# Side-chain recognition between a minibinder and a histidine kinase

The target was a histidine kinase from Actinomycetota, possibly just one domain of it: MRVREAMSGDVLIVGPEHTLRQAAEMMAQRGVGSAVVVDPDSEGVGIMTERDVLKAVGAGLDVDVERTAAHLTPEVVYAGPDWTVHEAAEAMSRGGFRHLVVLDDDEVVGMISVRDIVRVWVGAPAVASI

The starting design was a 66-residue minibinder: SSEAARQFRALLRDVKREGSAEIELLTLAGVRYRVRGEAIWPAGVDPSDRARAGVLATRERLPPLQ

Backbone model:
Amino acid sequence: MRVREAMSGDVLIVGPEHTLRQAAEMMAQRGVGSAVVVDPDSEGVGIMTERDVLKAVGAGLDVDVERTAAHLTPEVVYAGPDWTVHEAAEAMSRGGFRHLVVLDDDEVVGMISVRDIVRVWVGAPAVASI
Amino acid sequence: SSEAARQFRALLRDVKREGSAEIELLTLAGVRYRVRGEAIWPAGVDPSDRARAGVLATRERLPPLQ
Repeated sequence: MRVREAMSGDVLIVGPEHTLRQAAEMMAQRGVGSAVVVDPDSEGVGIMTERDVLKAVGAGLDVDVERTAAHLTPEVVYAGPDWTVHEAAEAMSRGGFRHLVVLDDDEVVGMISVRDIVRVWVGAPAVASI
Repeated sequence: SSEAARQFRALLRDVKREGSAEIELLTLAGVRYRVRGEAIWPAGVDPSDRARAGVLATRERLPPLQ
């Protein structure tokens, strides 16, 4: 199975001026651990994760003041859509990431998470996984 | 489309072509980043297979201009 077949089509997108609280609320509401941070006119400027929000909280920052643009994930792997799910899982394990951004040439086309990989490994449709 | 997004896409292309590249970004929110990109491949894939190349991008937030 290839990454393009297993990746999430439901990618949360947030603006760079959203606060960390707003981003966290949107992530919680959608049941996702990451968001693509873009300006109004483009895609794929950066990624923010629940771990980035956790780091800010742990540092004592005010999540109602801090903006997503200042808290982008520092290291991101951009995987190919023709990577296998096993190859993606190995990259996540070696790098300690929970998600990869899927890049088709120079365009961000999706995101694959550990949750997506677990869903595929249990051989179930997306709605049947636990 | 924003200039930062165009610069980032150019970085990804340059990394795949050259093996590595570096840029500085200024977001619309005024946040400055240095971004370094390096070509990577899945374990067991021959690096000559450019269709299978991925990119490891590392962002470093730069201090605000004084």

The site centred on the target strand running from E75 to Y78. The binder's third strand paired with it through backbone hydrogen bonds, while its first helix lay against target Y78, L103 and D106. The binder's second strand and adjoining loop reached target A69 and L72 on one flank, and W83 and E87 on the other.

All structures and outcomes were computed, not measured, with each mutation's effect inferred from how a structure prediction model rated the interface. Each variant was compared with the template, the best design up to that point.

## T58Y

Tyrosine in place of T58, in the binder's third strand, lowered computed binding. The threonine had rested against target E75, but the variant could not be placed reliably on the target. A small, β-branched residue may suit this strand position better than a bulky ring.

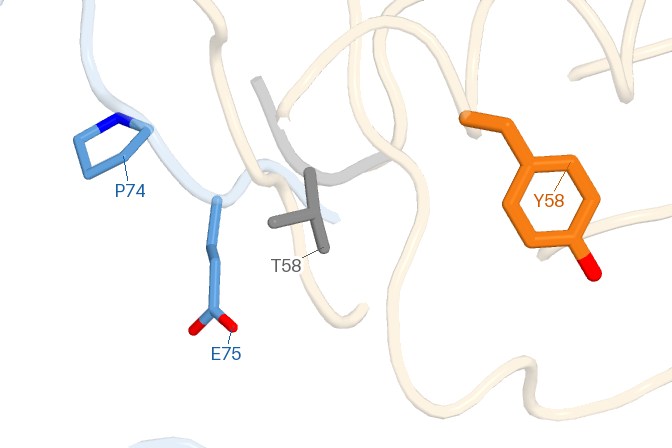
T58Y overlaid on the template's pose near target P74 and E75, with the old side chain gray, the new one orange and target residues blue. Dashes in these pictures mark polar contacts in a single prediction; the discussion ignores those that don't recur across predictions.

## L12V

The first-helix variant L12V was predicted to bind worse. Leucine had made a hydrophobic contact with target L103, and with valine the binding mode became uncertain. Valine is shorter and less favorable in helices, and either property could have contributed.

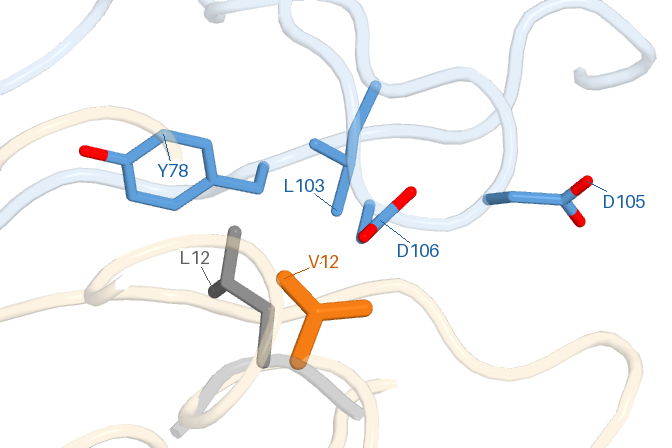
L12V overlaid on the template's pose, with target Y78, L103, D105 and D106.

## R52Q

Computed binding went down when the binder's loop residue R52 became glutamine. The arginine had formed a salt bridge with target E87 and a backbone hydrogen bond with W83, despite lying near the like charge of target R2. No dependable pose emerged for the variant, but the attraction to E87 may have outweighed that repulsion.

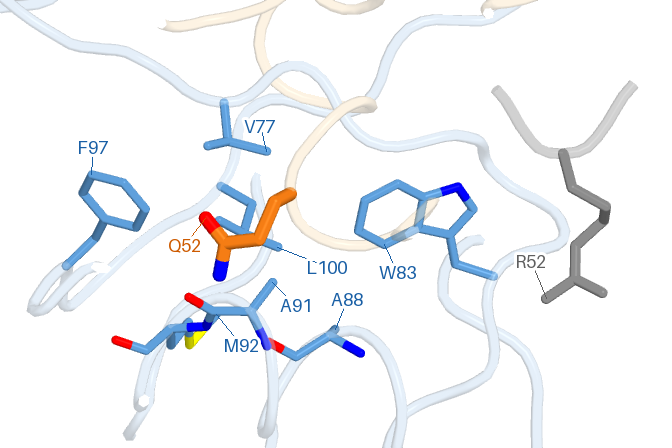
R52Q overlaid on the template's pose, with target residues including V77, W83 and F97.

## V31K

V31K, in the second strand, left computed binding about the same, and the starting design remained the template. Valine had lain against target A69 and A70, whereas lysine found no lasting partner. Contacts gained elsewhere, including binder V55 against target Y78, may have offset the losses.

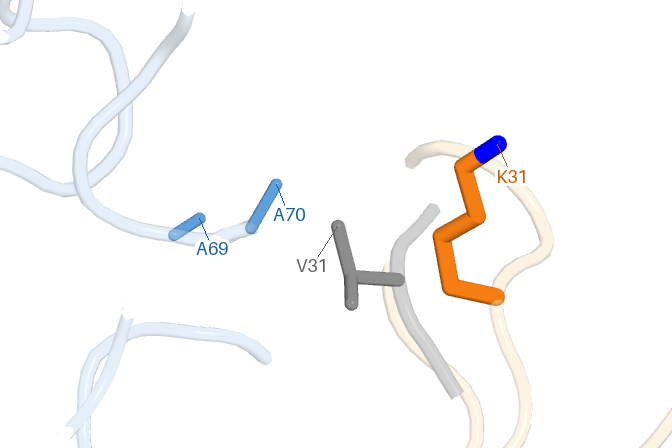
V31K beside target A69 and A70.

## R13H

With histidine replacing R13 in the first helix, computed binding rose sharply, and this variant became the template. A salt bridge with target D106 gave way to a glancing contact. Elsewhere, binder Y33 gained packing against target A69, and binder R59 lost its packing against target P74. These small changes did not explain so large a gain.

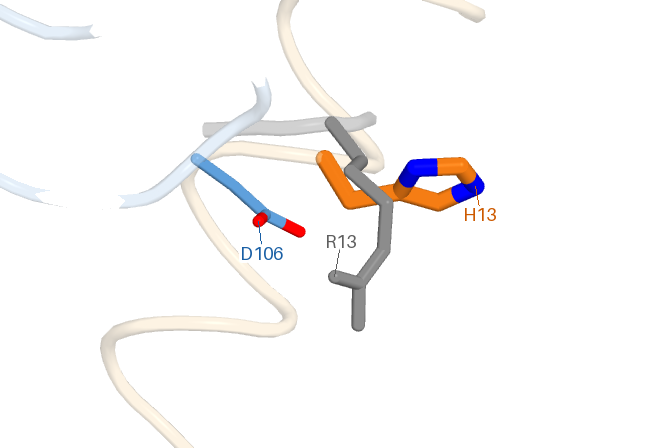
R13H beside target D106.

## R59Y

The third-strand variant R59Y was predicted to bind better and was carried forward. Tyrosine kept the arginine's hydrogen bonds to target V45, P74 and Y78, and extended its packing beyond target L72 to V45, G46, P74 and V76. A flat ring probably filled this largely nonpolar patch better than a flexible, charged chain. Binder K16 also gained a salt bridge with target D106, and binder Y33 made further hydrogen bonds to the target backbone.

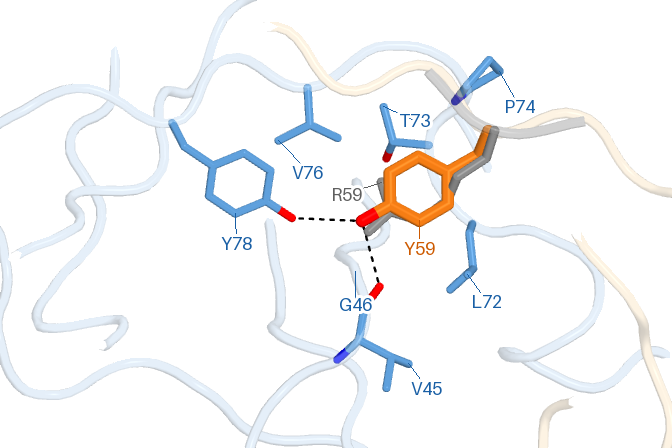
R59Y among target V45, G46, L72, P74, V76 and Y78.

## A43P

Proline at the binder's loop position 43 made little difference to computed binding and was not kept. Alanine had only grazed target E90 and R94, and proline settled against both. Extra nonpolar contact with these charged residues seemed to be worth little.

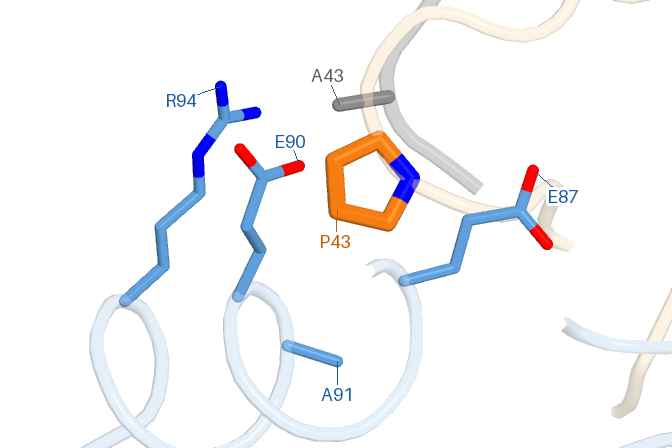
A43P near target E87, E90, A91 and R94.

## Y33F/V55R/T58D/R61M

Together, Y33F in the second strand and V55R, T58D and R61M in the third sent computed binding steeply down. In the template, binder Y33 had hydrogen-bonded to the target backbone from A69 to L72, and binder R61 to that of A70. Binder V55 had paired with target Y78, while T58 had brushed target P74 and E75.

The variant had no trustworthy pose. It removed hydrogen-bonding groups and put new charges on the pairing strand, but the drop could not be assigned to any one mutation.

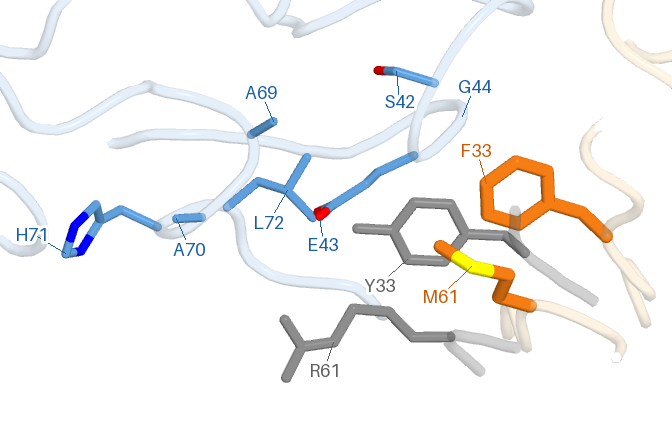
Y33F and R61M with target S42 to G44 and A69 to L72.

## I40K

Computed binding held steady with I40K, in the second strand, and the template kept isoleucine. Both side chains leaned on target V77, which suggested that the hydrocarbon stem of lysine could stand in for a hydrophobic residue here.

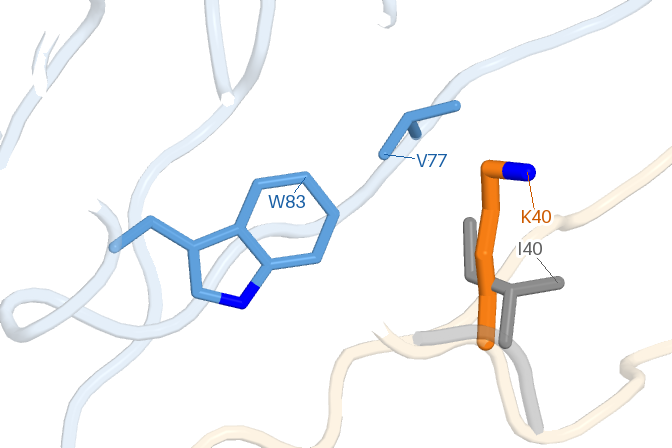
I40K beside target V77 and W83.

## G54I

Replacing G54 with isoleucine in the third strand gave a variant predicted to bind far worse. Glycine had made only faint contact with target Y78 and W83. Isoleucine pressed against target V77 and W83, while binder I40 lost its own contact with V77. The added bulk may have crowded its neighbor or strained a backbone shape suited to glycine.

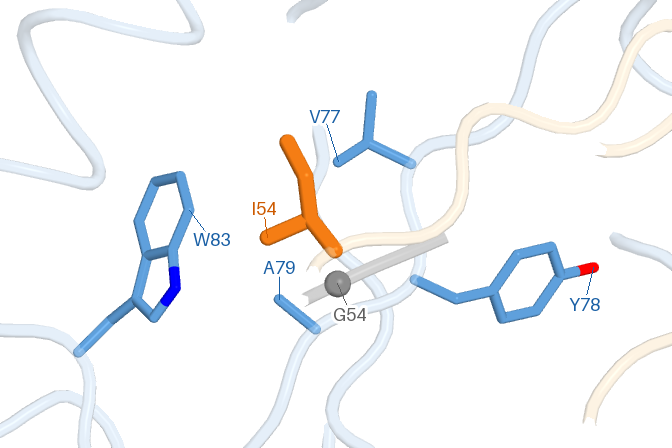
G54I with target V77, Y78, A79 and W83.

## Y59N

Computed binding fell when Y59, in the third strand, became asparagine. The backbone pairing with target P74 and the packing against target V45 survived, but packing against G46, L72, P74 and V76 disappeared, and the binder shifted. A small polar side chain apparently could not cover the patch that the ring had occupied.

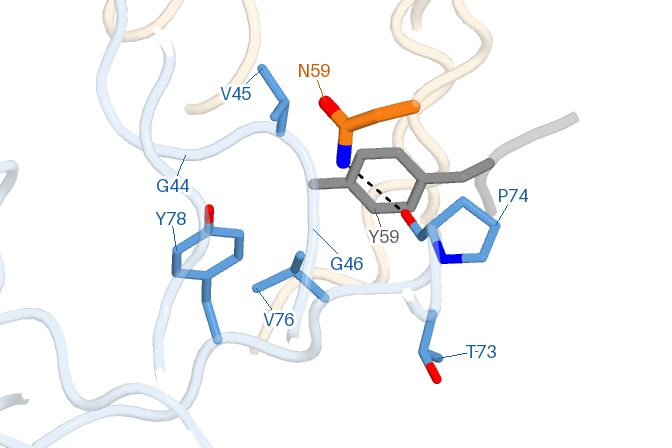
Y59N among target residues including V45, G46, P74, V76 and Y78.

## V55L

V55L, also in the third strand, brought a large drop in computed binding. Leucine kept the backbone hydrogen bond with target Y78 and added packing against it. However, the binder moved: its F8 left target V45, and its R9 and K16 lost polar contacts with target D106. Accommodating the longer side chain may have pulled the helix out of position.

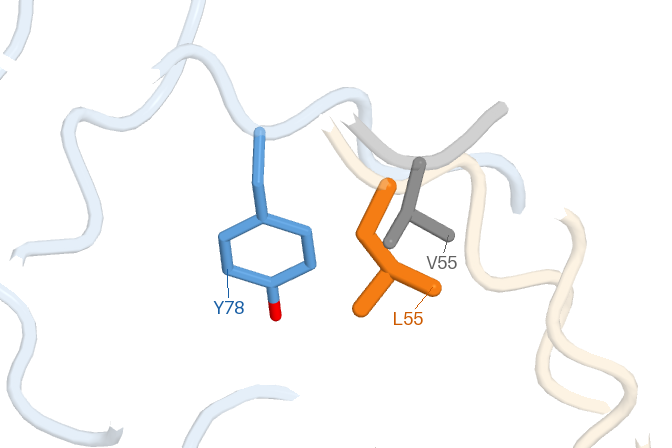
V55L beside target Y78.

## K16H

The variant carrying K16H in the first helix was predicted to bind worse. Lysine had formed a salt bridge with target D106, but histidine made no persistent contact, and binder R9 lost its hydrogen bond to the D106 backbone. Being shorter and mostly neutral, histidine was probably a poor partner for the carboxylate from this position.

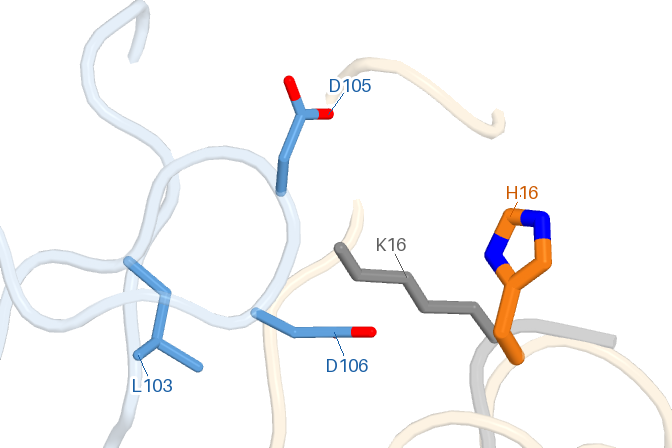
K16H near target L103, D105 and D106.

## S1D

Aspartate in place of the binder's N-terminal serine reduced computed binding. Serine had skimmed target D41, whereas aspartate had no stable partner. The pose shifted, and binder R9 lost its salt bridge with target E43. Repulsion from this acidic target loop was a possible cause, though no direct contact showed it.

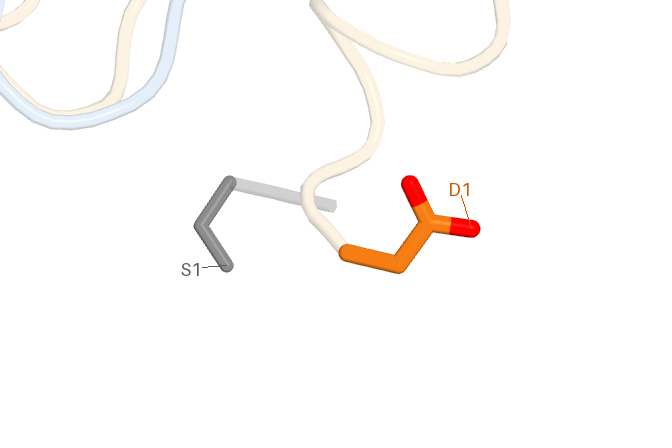
S1D with the old binder overlaid on the new pose and no target residue close enough to draw.

## V45N

Changing the binder's loop residue V45 to asparagine left computed binding essentially unchanged, and the mutation was not adopted. A marginal contact with target E87 vanished and the pose shifted. Binder R9 again lost its salt bridge with target E43, so that loss alone seemed insufficient to explain the S1D result.

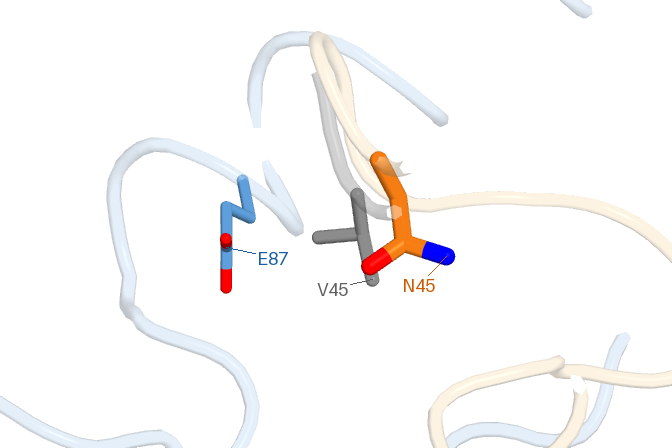
Binder mutation V45N near target E87.

## H13R/V15A/E38K/A57V

Computed binding went up with H13R and V15A in the first helix, E38K in the second strand and A57V in the third, and all four entered the template. R13 regained its salt bridge with target D106, while binder positions 15 and 38 had no sustained target contact before or after. Like the alanine before it, V57 paired with target V76 and lay against Y78, and its β-branching may have favored the strand.

Binder R9 gained a salt bridge with target D106 as K16 lost its own, and binder L12 reached target Y78. No single mutation could be credited. In particular, the gain did not establish arginine as better at position 13, where histidine had been strongly favored when tested alone.

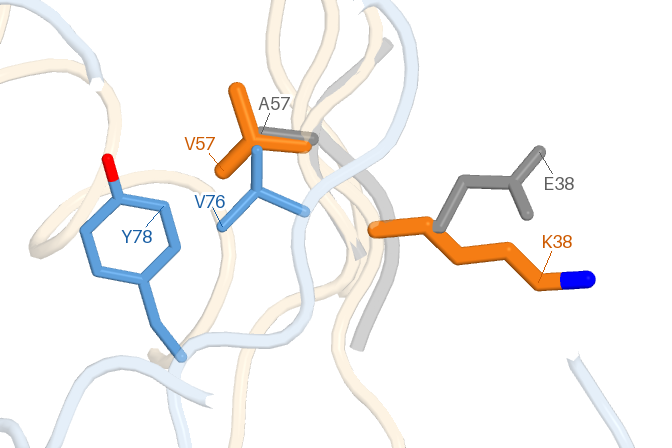
A57V and E38K, with target V76 and Y78.

## S1K/Y33M/W41V/R52Y

Combining Y33M in the second strand with the loop mutations S1K, W41V and R52Y lowered computed binding greatly. Methionine lost the tyrosine's hydrogen bonds to the backbone of target A69 and L72, and scarcely reached L72. Y52 gave up the salt bridge with target E87, although it packed against and hydrogen-bonded to D82, W83 and E87.

Binder K1 only brushed target D41 to E43, and V41 lost the tryptophan's light contact with target W83. The changes at positions 33 and 52 were plausible causes, but neither was isolated.

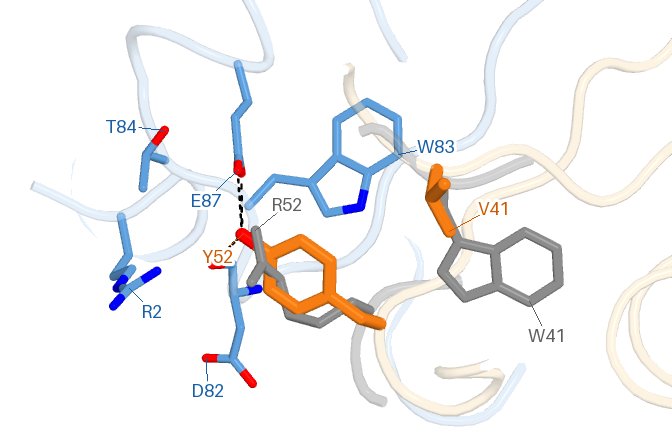
R52Y and W41V with target R2, D82, W83, T84 and E87.

## Y59F

The third-strand variant Y59F was predicted to bind about as well as the template, which kept tyrosine. Phenylalanine lost the hydrogen bond to target V45 and the packing against P74, but still covered target V45, G46 and L72 and paired with the P74 backbone. Taken with the arginine and asparagine results, this suggested that the ring mattered more than its hydroxyl.

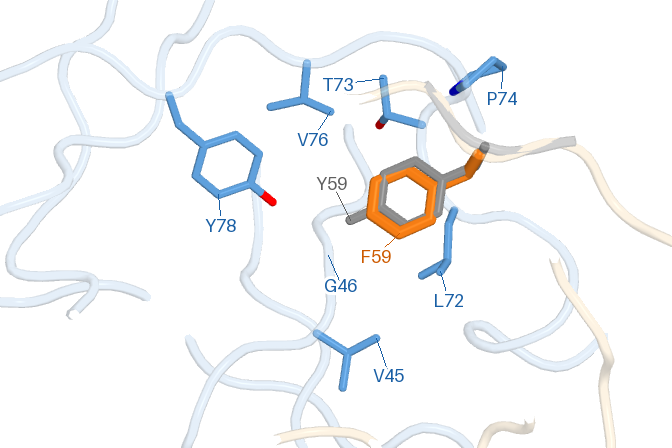
Y59F among target V45, G46, L72, P74, V76 and Y78.

## The final design

The best design overall was the starting sequence with V15A/E38K/A57V/R59Y: SSEAARQFRALLRDAKREGSAEIELLTLAGVRYRVRGKAIWPAGVDPSDRARAGVLVTYERLPPLQ

It was predicted to bind far better than the starting design, and its interface was modelled with confidence. Position 13 had passed through histidine and returned to arginine.

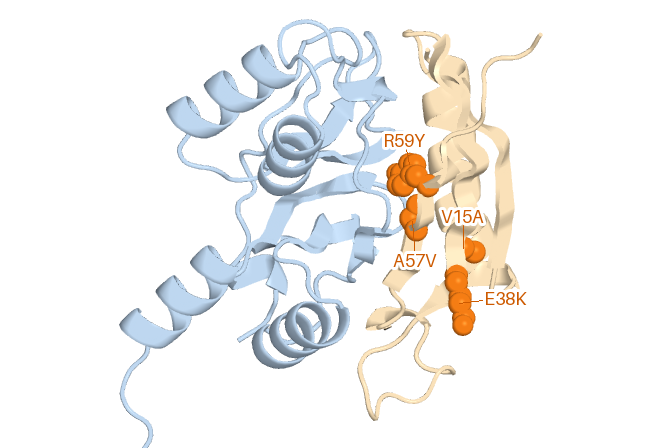
The final complex, with the target pale blue, the binder pale orange and side chains that differ from the start as orange spheres.

## What the predictions favored

The predictions favored a binder strand paired with target Y78, V76 and P74 through the backbone of positions 55, 57 and 59. Position 59 did best with an aromatic ring against target V45, G46 and L72. The preceding positions were compact in the best design, with glycine at 54, valine at 55 and 57, and threonine at 58.

On the binder's helix, the favored arrangement set hydrophobic F8 and L12 against target V45, Y78 and L103, and basic R9, R13 and K16 toward the acidic target loops, although position 13 did not require a salt bridge. On the flanks, binder Y33 hydrogen-bonded to the target backbone at A69 and L72, and binder R52 supplied a positive partner for target E87. Every variant that replaced either was predicted to bind worse, though Y33 was never changed alone. Binder positions 31, 40, 43 and 45 tolerated the substitutions tried.

The predictions argued against extra bulk at binder positions 54, 55 and 58, a shorter side chain at 12, a small polar one at 59, loss of positive charge at 16 or 52, and an acidic first residue. New local contacts were an unreliable guide: G54I and V55L both added packing, yet both lost contacts elsewhere and were predicted to bind far worse.